# Designing a minibinder for a RimI-like acetylase

The target is the ribosomal protein S18 acetylase RimI-like enzyme from Paenibacillus.

Target sequence: MIKLVHMDESAFQFFLGQATRDYAEDKIKAGAWDPEIAMKLSEEAITQSLPKGLNTDGAYLYSIVEISSDIQVGYIWFNVSEGRGGREAFIYDFYIFEPYQSKGYGKQAMIALDEEAREMNVTRIGLHVFGQNNRAFELYKKMGYTVTDITMSKDL

Starting minibinder: MNEKVERAKELLVKKYEVSDKFSSQVFDDKIRLIHNDKNAKLSAHEPLRLDYYPEDGFFDLFLFAGGISFKQSLKGLKKLEEKLK

A model of the two together, with the target as the first chain:
């Protein structure tokens, strides 16, 4: 059993460090960013989305905590705003730490998110999943998400 | 192209320092701009996507980067300009 707990400042700093490094590394690996400036570019991109950190309007940053052990097993970051169909949420980042993967925590976290979203009067939750992430895609389908867009490419 | 979409494109070019090479797609209920110029400094390999819904005036702005997917829903050009300043 897990619960969603608002990140404290320590959890937030851990999240930021991880997200910044992962983003910079992915951009370097893709050949998009010069390694000399990648960390700076990554920090700027994340800061644009969290200008007031944990206090950013519409931003919800939760630790995913296993109740019996009080161990954090992951985190979830989503945004809530007024969209075309009313109040909606969009998942920006969702991660179960590697040692805790494949133990059903991802499913439990999605169920808990649904409950939080309903209490916020959210009527729609959206997300984007990268095409190589089959495990996440299958989880989201199981949780009732339907595909809205697919982007594909082919090199010639 | 729709005047509001052209203005939105100008704002995105300035904010994210990207080329003006956007693909556009027209759907029944929206106009989509996609930027995937791999030479762009901040988003060469990540799509910058904007959906504009003429009927209700909403923009949905997406930025997909490094395993993180951002979305902002903004009603009208004024809200979009404020977000992109």
């Amino acid at each position: 059993m897990i619960k969603l707990v608002h990140m404290d400042e320590s959890a937030f700093q851990f999240f930021l460090g991880q997200a910044t490094r992962d983003y910079a590394e992915d951009k370097i690996k893709a050949g998009a960013w010069d390694p000399e400036i990648a960390m700076k570019l990554s920090e700027e991109a994340i800061t644009q989305s969290l200008p007031k950190g944990l206090n950013t309007d519409g931003a919800y940053l939760y630790s995913i905590v296993e109740i019996s052990s009080d161990i954090q097993v992951g985190y979830i970051w989503f945004n809530v705003s007024e969209g075309r169909g009313g109040r909606e949420a969009f998942i920006y980042d969702f991660y179960i730490f590697e040692p805790y993967q494949s133990k059903g925590y991802g499913k439990q976290a999605m169920i808990a998110l649904d409950e939080e979203a309903r209490e916020m009067n959210v009527t729609r939750i959206g997300l984007h999943v990268f095409g190589q992430n089959n495990r996440a895609f299958e989880l989201y389908k199981k949780m009732g998400y339907t595909v809205t867009d697919i982007t594909m490419s082919k090199d010639l | 192209m729709n005047e509001k979409v052209e203005r939105a494109k100008e704002l995105l070019v300035k904010k994210y320092e990207v080329s003006d090479k956007f693909s556009s797609q027209v759907f029944d209920d929206k106009i989509r701009l996609i930027h995937n110029d791999k030479n762009a400094k901040l988003s060469a390999h990540e799509p910058l996507r904007l959906d504009y819904y003429p009927e209700d005036g909403f923009f949905d702005l997406f930025l997909f980067a490094g395993g993180i997917s951002f979305k902002q829903s903004l009603k009208g050009l004024k809200k979009l300009e404020e977000k992109l300043k």

All structures here are modeled, so every effect on binding is a prediction rather than a measurement.

## Variant 1

What happens when the binder takes Phe58 to Trp and Gly67 to Asn? Phe58, on a strand, rests against target Gly83 and Arg84, while Gly67, in a loop, grazes target Asp26 and Phe130.

Predicted affinity is higher, and both replacements enter the running best. Trp58 also reaches target Glu82, while Asn67 makes only light contacts. The larger ring plausibly covers more of this target loop, but neither replacement is tested alone.

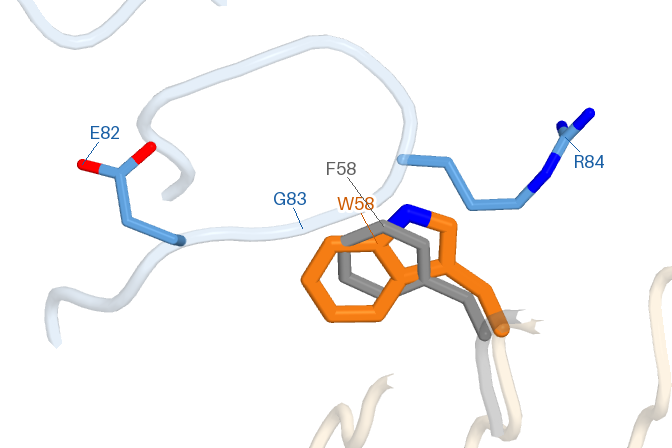
Phe58 to Trp beside target Glu82, Gly83 and Arg84, with the old side chain gray, the new one orange and target residues blue. Dashes in these pictures mark polar contacts in a single prediction; some don't hold up in repeat predictions, and the text doesn't count them.

## Variant 2

How does Ala44 to Leu fare? This binder loop alanine has no steady contact with the target.

The calculation favors it, and Leu44 is kept. The leucine only brushes target Ser49, but binder Ala40 gains a backbone hydrogen bond to target Lys27, and binder Phe70 meets target Ile46. The benefit may come from how the binder settles as a whole.

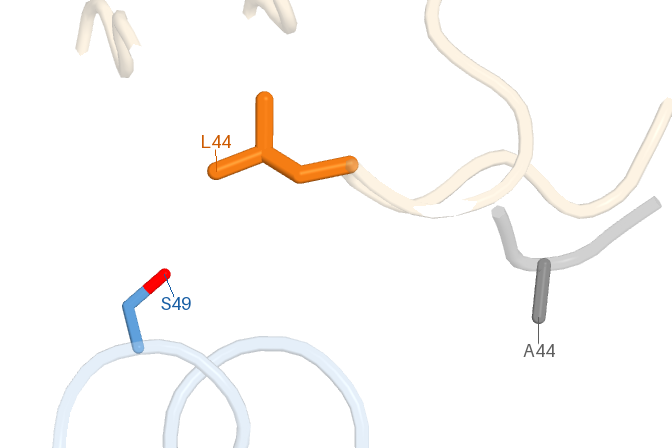
Ala44 to Leu near target Ser49, with the old binder overlaid on the new pose.

## Variant 3

What follows from Gly66 to Val with Ser69 to Ala? Binder Gly66, in a loop, skims target Asp22, Tyr23, Asp26 and Phe130. Strand residue Ser69 hydrogen-bonds to target His128 and pairs backbones with target Tyr92.

The variant is far inferior by the score and is dropped. No reliable complex emerges. Valine may not fit a turn suited to glycine, and alanine lacks serine's hydroxyl; either could matter.

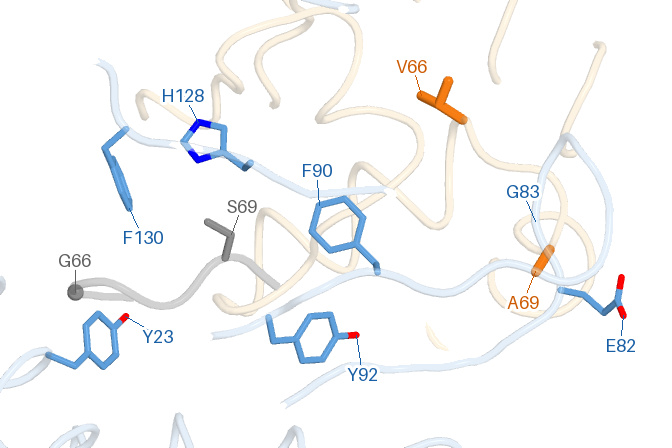
Gly66 to Val and Ser69 to Ala, overlaid on the earlier pose near target Tyr23, Tyr92, His128 and Phe130.

## Variant 4

What do Asp60 to Trp and Ala65 to Leu do together? Both lie on one binder strand, where Asp60 has no lasting target contact and Ala65 sits against target Tyr23.

Predicted affinity is much lower, so neither is kept. The binder's placement becomes uncertain. Both side chains grow, which suggests crowding without showing where.

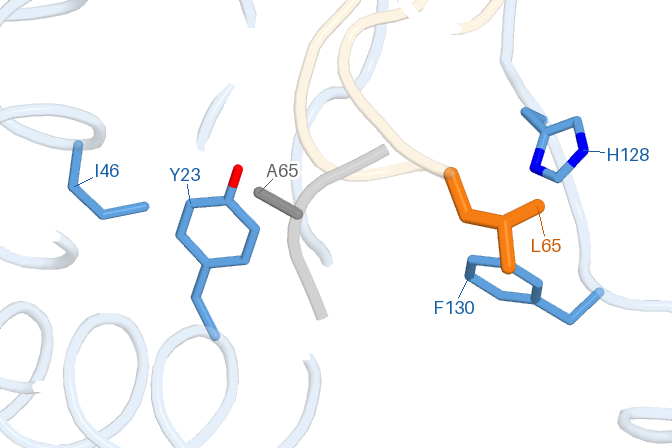
Ala65 to Leu, overlaid on the earlier pose near target Tyr23, Ile46, His128 and Phe130.

## Variant 5

How does the binder respond to Asn36 to Asp with Leu42 to Asn? Both are loop residues: Asn36 makes no steady target contact, and Leu42 just reaches target Tyr23.

The calculation strongly disfavors the pair, and it is discarded. Asp36 still has no steady partner, while Asn42 grazes target Lys29 and Ala30. The contacts with target Lys27 and Ile46 gained in variant 2 disappear, suggesting a shifted fit.

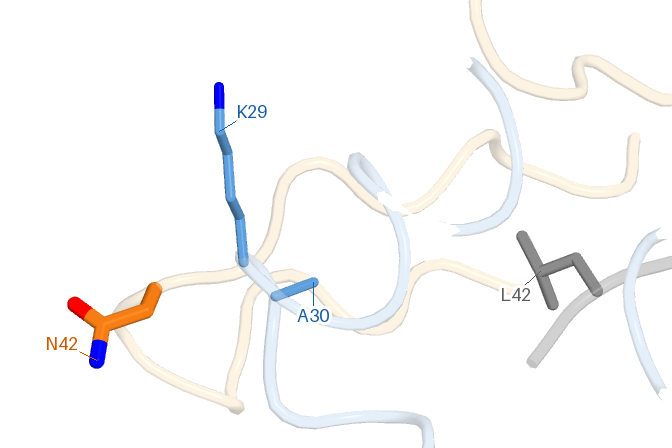
Leu42 to Asn near target Lys29 and Ala30, with the old binder overlaid on the new pose.

## Variant 6

What is the effect of Ile68 to Arg? This binder strand residue lies against target Ala19, Trp77, Tyr92 and Asp93.

Arginine is superior by the score and joins the running best. It still touches Ala19 and Asp93 and forms a salt bridge with the latter, so a positive charge seems to suit this spot.

Binder Leu44 also settles against target Leu41 and Glu44 and gains a backbone hydrogen bond to target Tyr23. These gains may help offset the hydrogen bonds lost by binder Ala40 and Ser69.

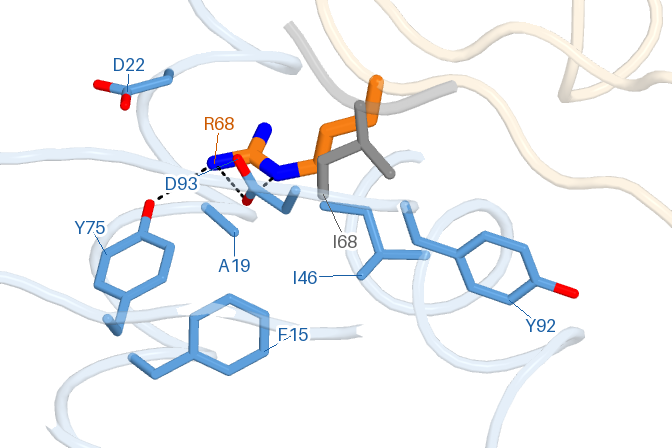
Ile68 to Arg among target residues including Ala19, Asp22, Tyr92 and Asp93.

## Variant 7

What comes of Leu44 to Ala with Tyr53 to Ile? Binder Leu44 now lies on target helix residues Leu41, Glu44 and Ala45, and strand residue Tyr53 leans on target Arg84.

Predicted affinity falls steeply, and the running best stands. Ala44 retains Ala45 and the backbone bond to target Tyr23 but loses Leu41 and Glu44; Ile53 still touches Arg84. Lost helix packing fits variant 2, though removing the aromatic ring may also cost something.

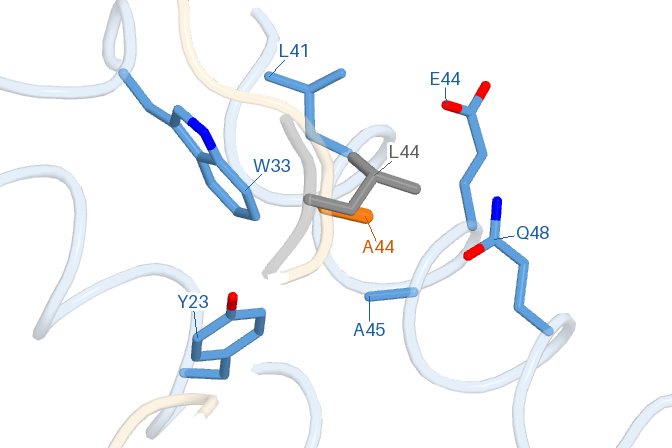
Leu44 to Ala beside target Tyr23, Leu41, Glu44 and Ala45.

## Variant 8

Where do Lys30 to Ile and Leu44 to Phe lead? Binder Lys30, in a loop, lightly touches target Asp149, while binder Leu44 holds its place on the target helix.

By the score this variant is far inferior, and it is set aside. It yields no dependable binding arrangement. A rigid ring may fit the helix poorly, or the lost positive charge near Asp149 may matter.

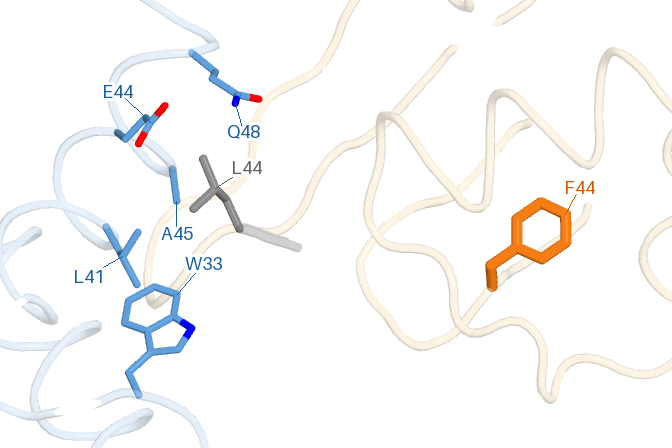
Leu44 to Phe, overlaid on the earlier pose near target Trp33, Leu41, Glu44 and Ala45.

## Variant 9

What does Ser43 to Ala do? This binder loop serine has only a glancing contact with target Trp33.

Predicted affinity is about the same, so Ser43 stays. Alanine grazes target Lys27 and Trp33, and the hydroxyl appears dispensable. Elsewhere, binder Arg49 gains a salt bridge to target Asp149 while binder Arg68 loses its bridge to target Asp93.

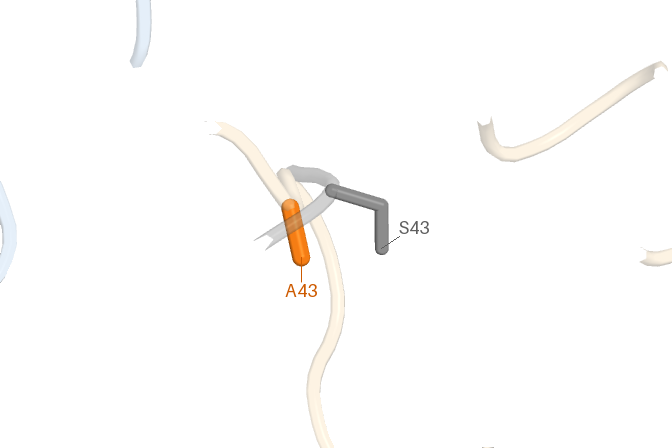
Ser43 to Ala, with no target residue close enough to draw.

## Variant 10

How do Gly66 to Ile and Phe70 to Trp fare together? Binder Gly66 skims target Tyr23, Asp26 and Phe130, and strand residue Phe70 nestles against target Ser49, Trp77 and Tyr92.

They are heavily disfavored by the calculation and are not retained. The modeled complex is unreliable. As in variant 3, a branched side chain replaces Gly66, which casts suspicion on that position, though tryptophan could also overfill the site of Phe70.

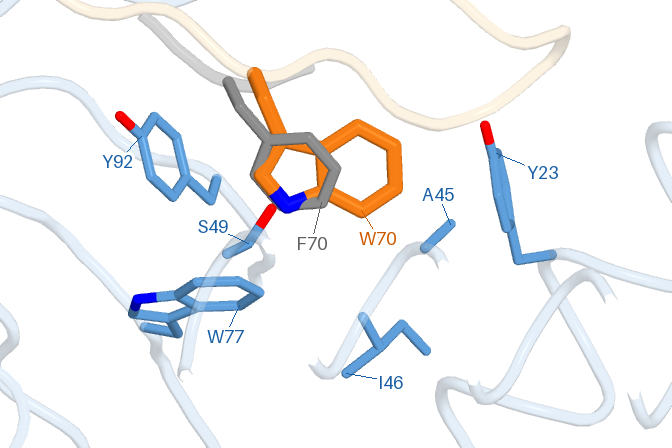
Phe70 to Trp among target residues including Ser49, Trp77 and Tyr92.

## Variant 11

What does Leu42 to Asn do by itself? In the running best, this binder leucine brushes target Trp33.

The calculation has no clear preference, and Leu42 remains. Asn42 pairs backbones with target Ala32 and touches target Leu41, but binder Arg68 loses target Ala19 and its salt bridge to target Asp93, perhaps an even trade. The drop in variant 5 may therefore reflect Asp36 or that earlier binder background.

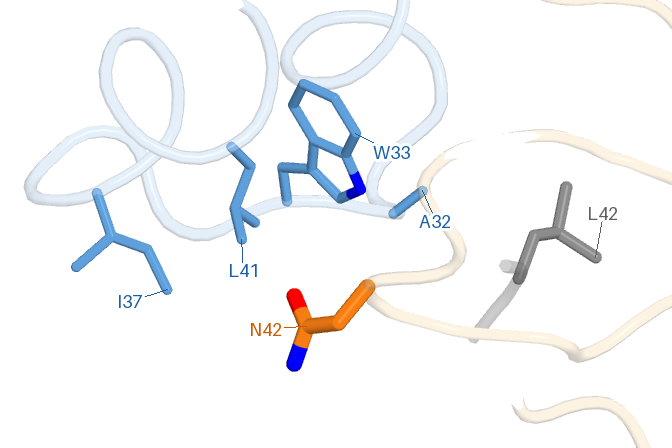
Leu42 to Asn near target Ala32, Trp33 and Leu41, with the old binder overlaid on the new pose.

## Variant 12

What results from Arg32 to His with Ser73 to Met? Both sit on binder strands: Arg32 forms a salt bridge with target Asp149, and Ser73 lightly touches target Glu82, Gly83 and Glu88.

Predicted affinity is far lower, and both are dropped. The binder finds no convincing position. Histidine is shorter and mostly uncharged, a poor substitute in a salt bridge, while methionine adds greasy bulk near acidic residues. Either could be responsible.

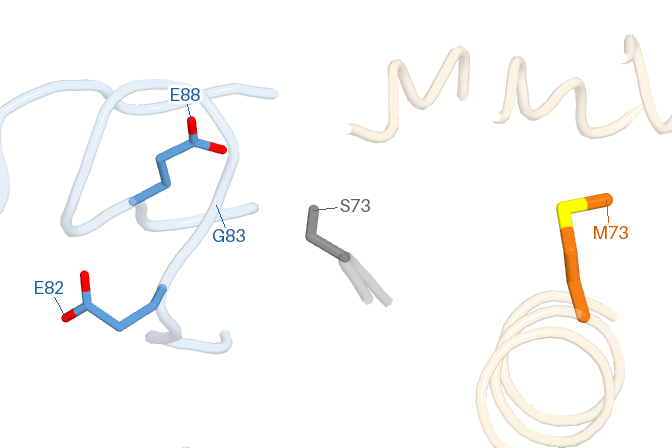
Ser73 to Met, overlaid on the earlier pose near target Glu82, Gly83 and Glu88.

## Variant 13

What happens with Ser69 to Val? Binder Ser69 now only skirts target Phe90, Ile91, Tyr92 and His128.

The two are about level by the score, and serine stays. Val69 presses against target His128 and Phe130. The hydroxyl seems unnecessary at this stage, which points toward Val66 as the trouble in variant 3.

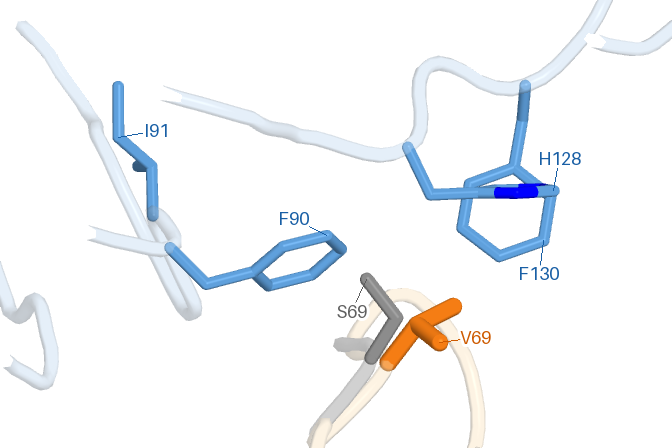
Ser69 to Val beside target Phe90, Ile91, His128 and Phe130.

## Variant 14

How does Leu42 to Asn fare alongside His45 to Phe? Binder Leu42 brushes target Trp33. In the same loop, His45 lies against target Ala45 and Gln48 and hydrogen-bonds to the Ala45 backbone.

The pair is favored by the calculation and is carried forward. Phe45 keeps the packing without the hydrogen bond, Asn42 again pairs with target Ala32, and binder Ser43 gains a backbone hydrogen bond to target Trp33. Binder Arg68 gains target Trp77 but loses target Ala19 and its salt bridge.

Since Asn42 alone is neutral, Phe45 appears to make the difference, perhaps because a nonpolar ring suits this helix face. Whether it needs Asn42 is untested.

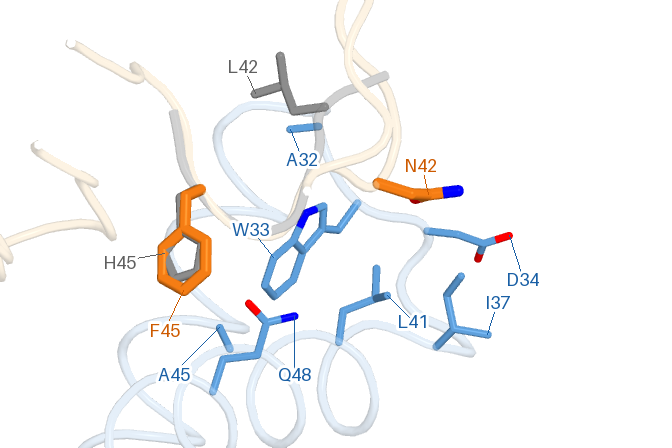
His45 to Phe and Leu42 to Asn near target Ala32, Trp33, Leu41, Ala45 and Gln48.

## Variant 15

What does Arg68 to Ile do in this setting? Binder Arg68 currently rests on target Trp77 and Asp93.

Isoleucine is far inferior by the score, so arginine stays. Ile68 keeps both contacts and adds target Tyr92, yet binder Asn42 loses target Ala32 and Leu41, and binder Leu44 loses target Glu44. As in variant 6, arginine seems to help that distant loop seat itself, here even without a salt bridge.

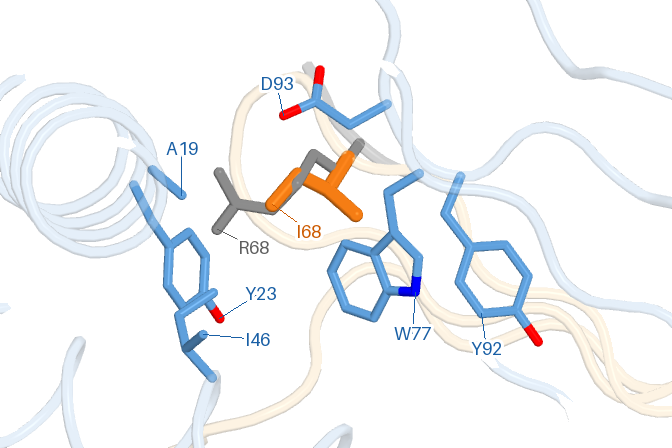
Arg68 to Ile near target Ala19, Trp77, Tyr92 and Asp93.

## Variant 16

What is the effect of Lys79 to Glu? This lysine sits on a binder helix without steady target contact.

Predicted affinity is essentially unchanged, and Lys79 is retained. Glutamate finds no steady partner either, which probably explains why reversing the charge matters so little.

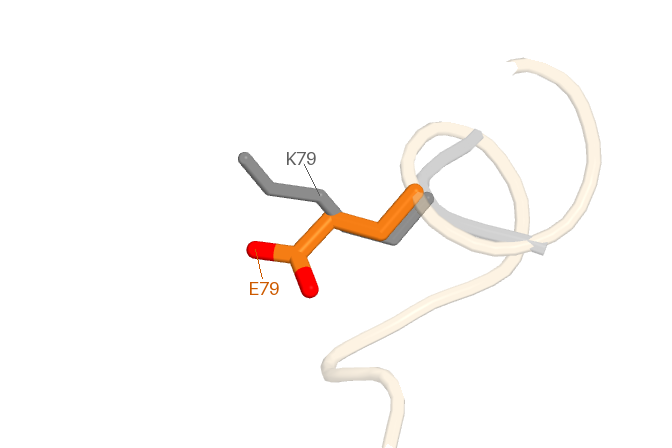
Lys79 to Glu, with no target residue near enough to show.

## Variant 17

How does Asp60 to Phe fare? This binder strand aspartate makes a faint contact with target Arg84.

The calculation strongly disfavors it, and Asp60 stays. No trustworthy complex is obtained, as with Trp60 in variant 4. So light a contact hardly explains the loss, though an aromatic ring may crowd its neighbors or remove a useful charge near Arg84.

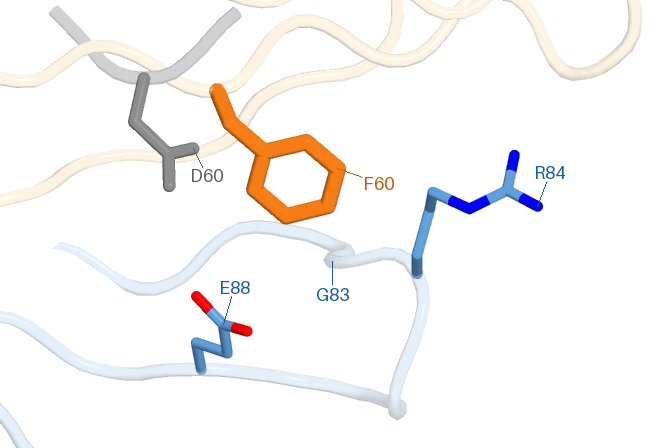
Asp60 to Phe near target Gly83, Arg84 and Glu88.

## What the predictions favor

The best design overall is variant 14, carrying Asn42, Leu44, Phe45, Trp58, Asn67 and Arg68. It is far superior to the start by the score, and its interface is modeled with confidence.

Final minibinder: MNEKVERAKELLVKKYEVSDKFSSQVFDDKIRLIHNDKNAKNSLFEPLRLDYYPEDGWFDLFLFAGNRSFKQSLKGLKKLEEKLK

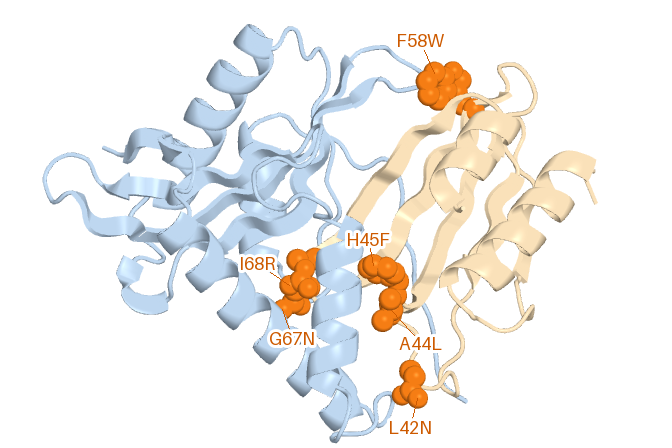
The final complex, with the target pale blue, the binder pale orange and side chains that differ from the start as orange spheres.

The predictions favor nonpolar cover for the target helix spanning Leu41 to Gln48, supplied by binder Leu44 and Phe45, while the backbones of binder Asn42 and Ser43 bond to the adjacent target loop. Beside target Trp77 and Asp93, they prefer arginine to isoleucine at binder position 68.

Aromatic rings carry much of the remaining modeled interface, although their individual contributions are untested. Binder Tyr53 and Trp58 cover target Arg84, binder Phe62 meets target Phe90, binder Phe64 meets target His128 and Phe130, and binder Phe70 meets target Trp77 and Tyr92. Complementary charges complete it: binder Lys30, Arg32 and Arg49 pair with target Asp149, binder Lys71 with target Glu88, and binder Asp56 with target Arg84.

Binder positions 43, 69 and 79 tolerate the single replacements tried. The predictions argue against an aromatic ring at binder position 60. Less certainly, because the evidence comes from paired replacements, they favor keeping binder Arg32 and Leu44 and avoiding added bulk at binder Ala65, Gly66, Phe70 and Ser73.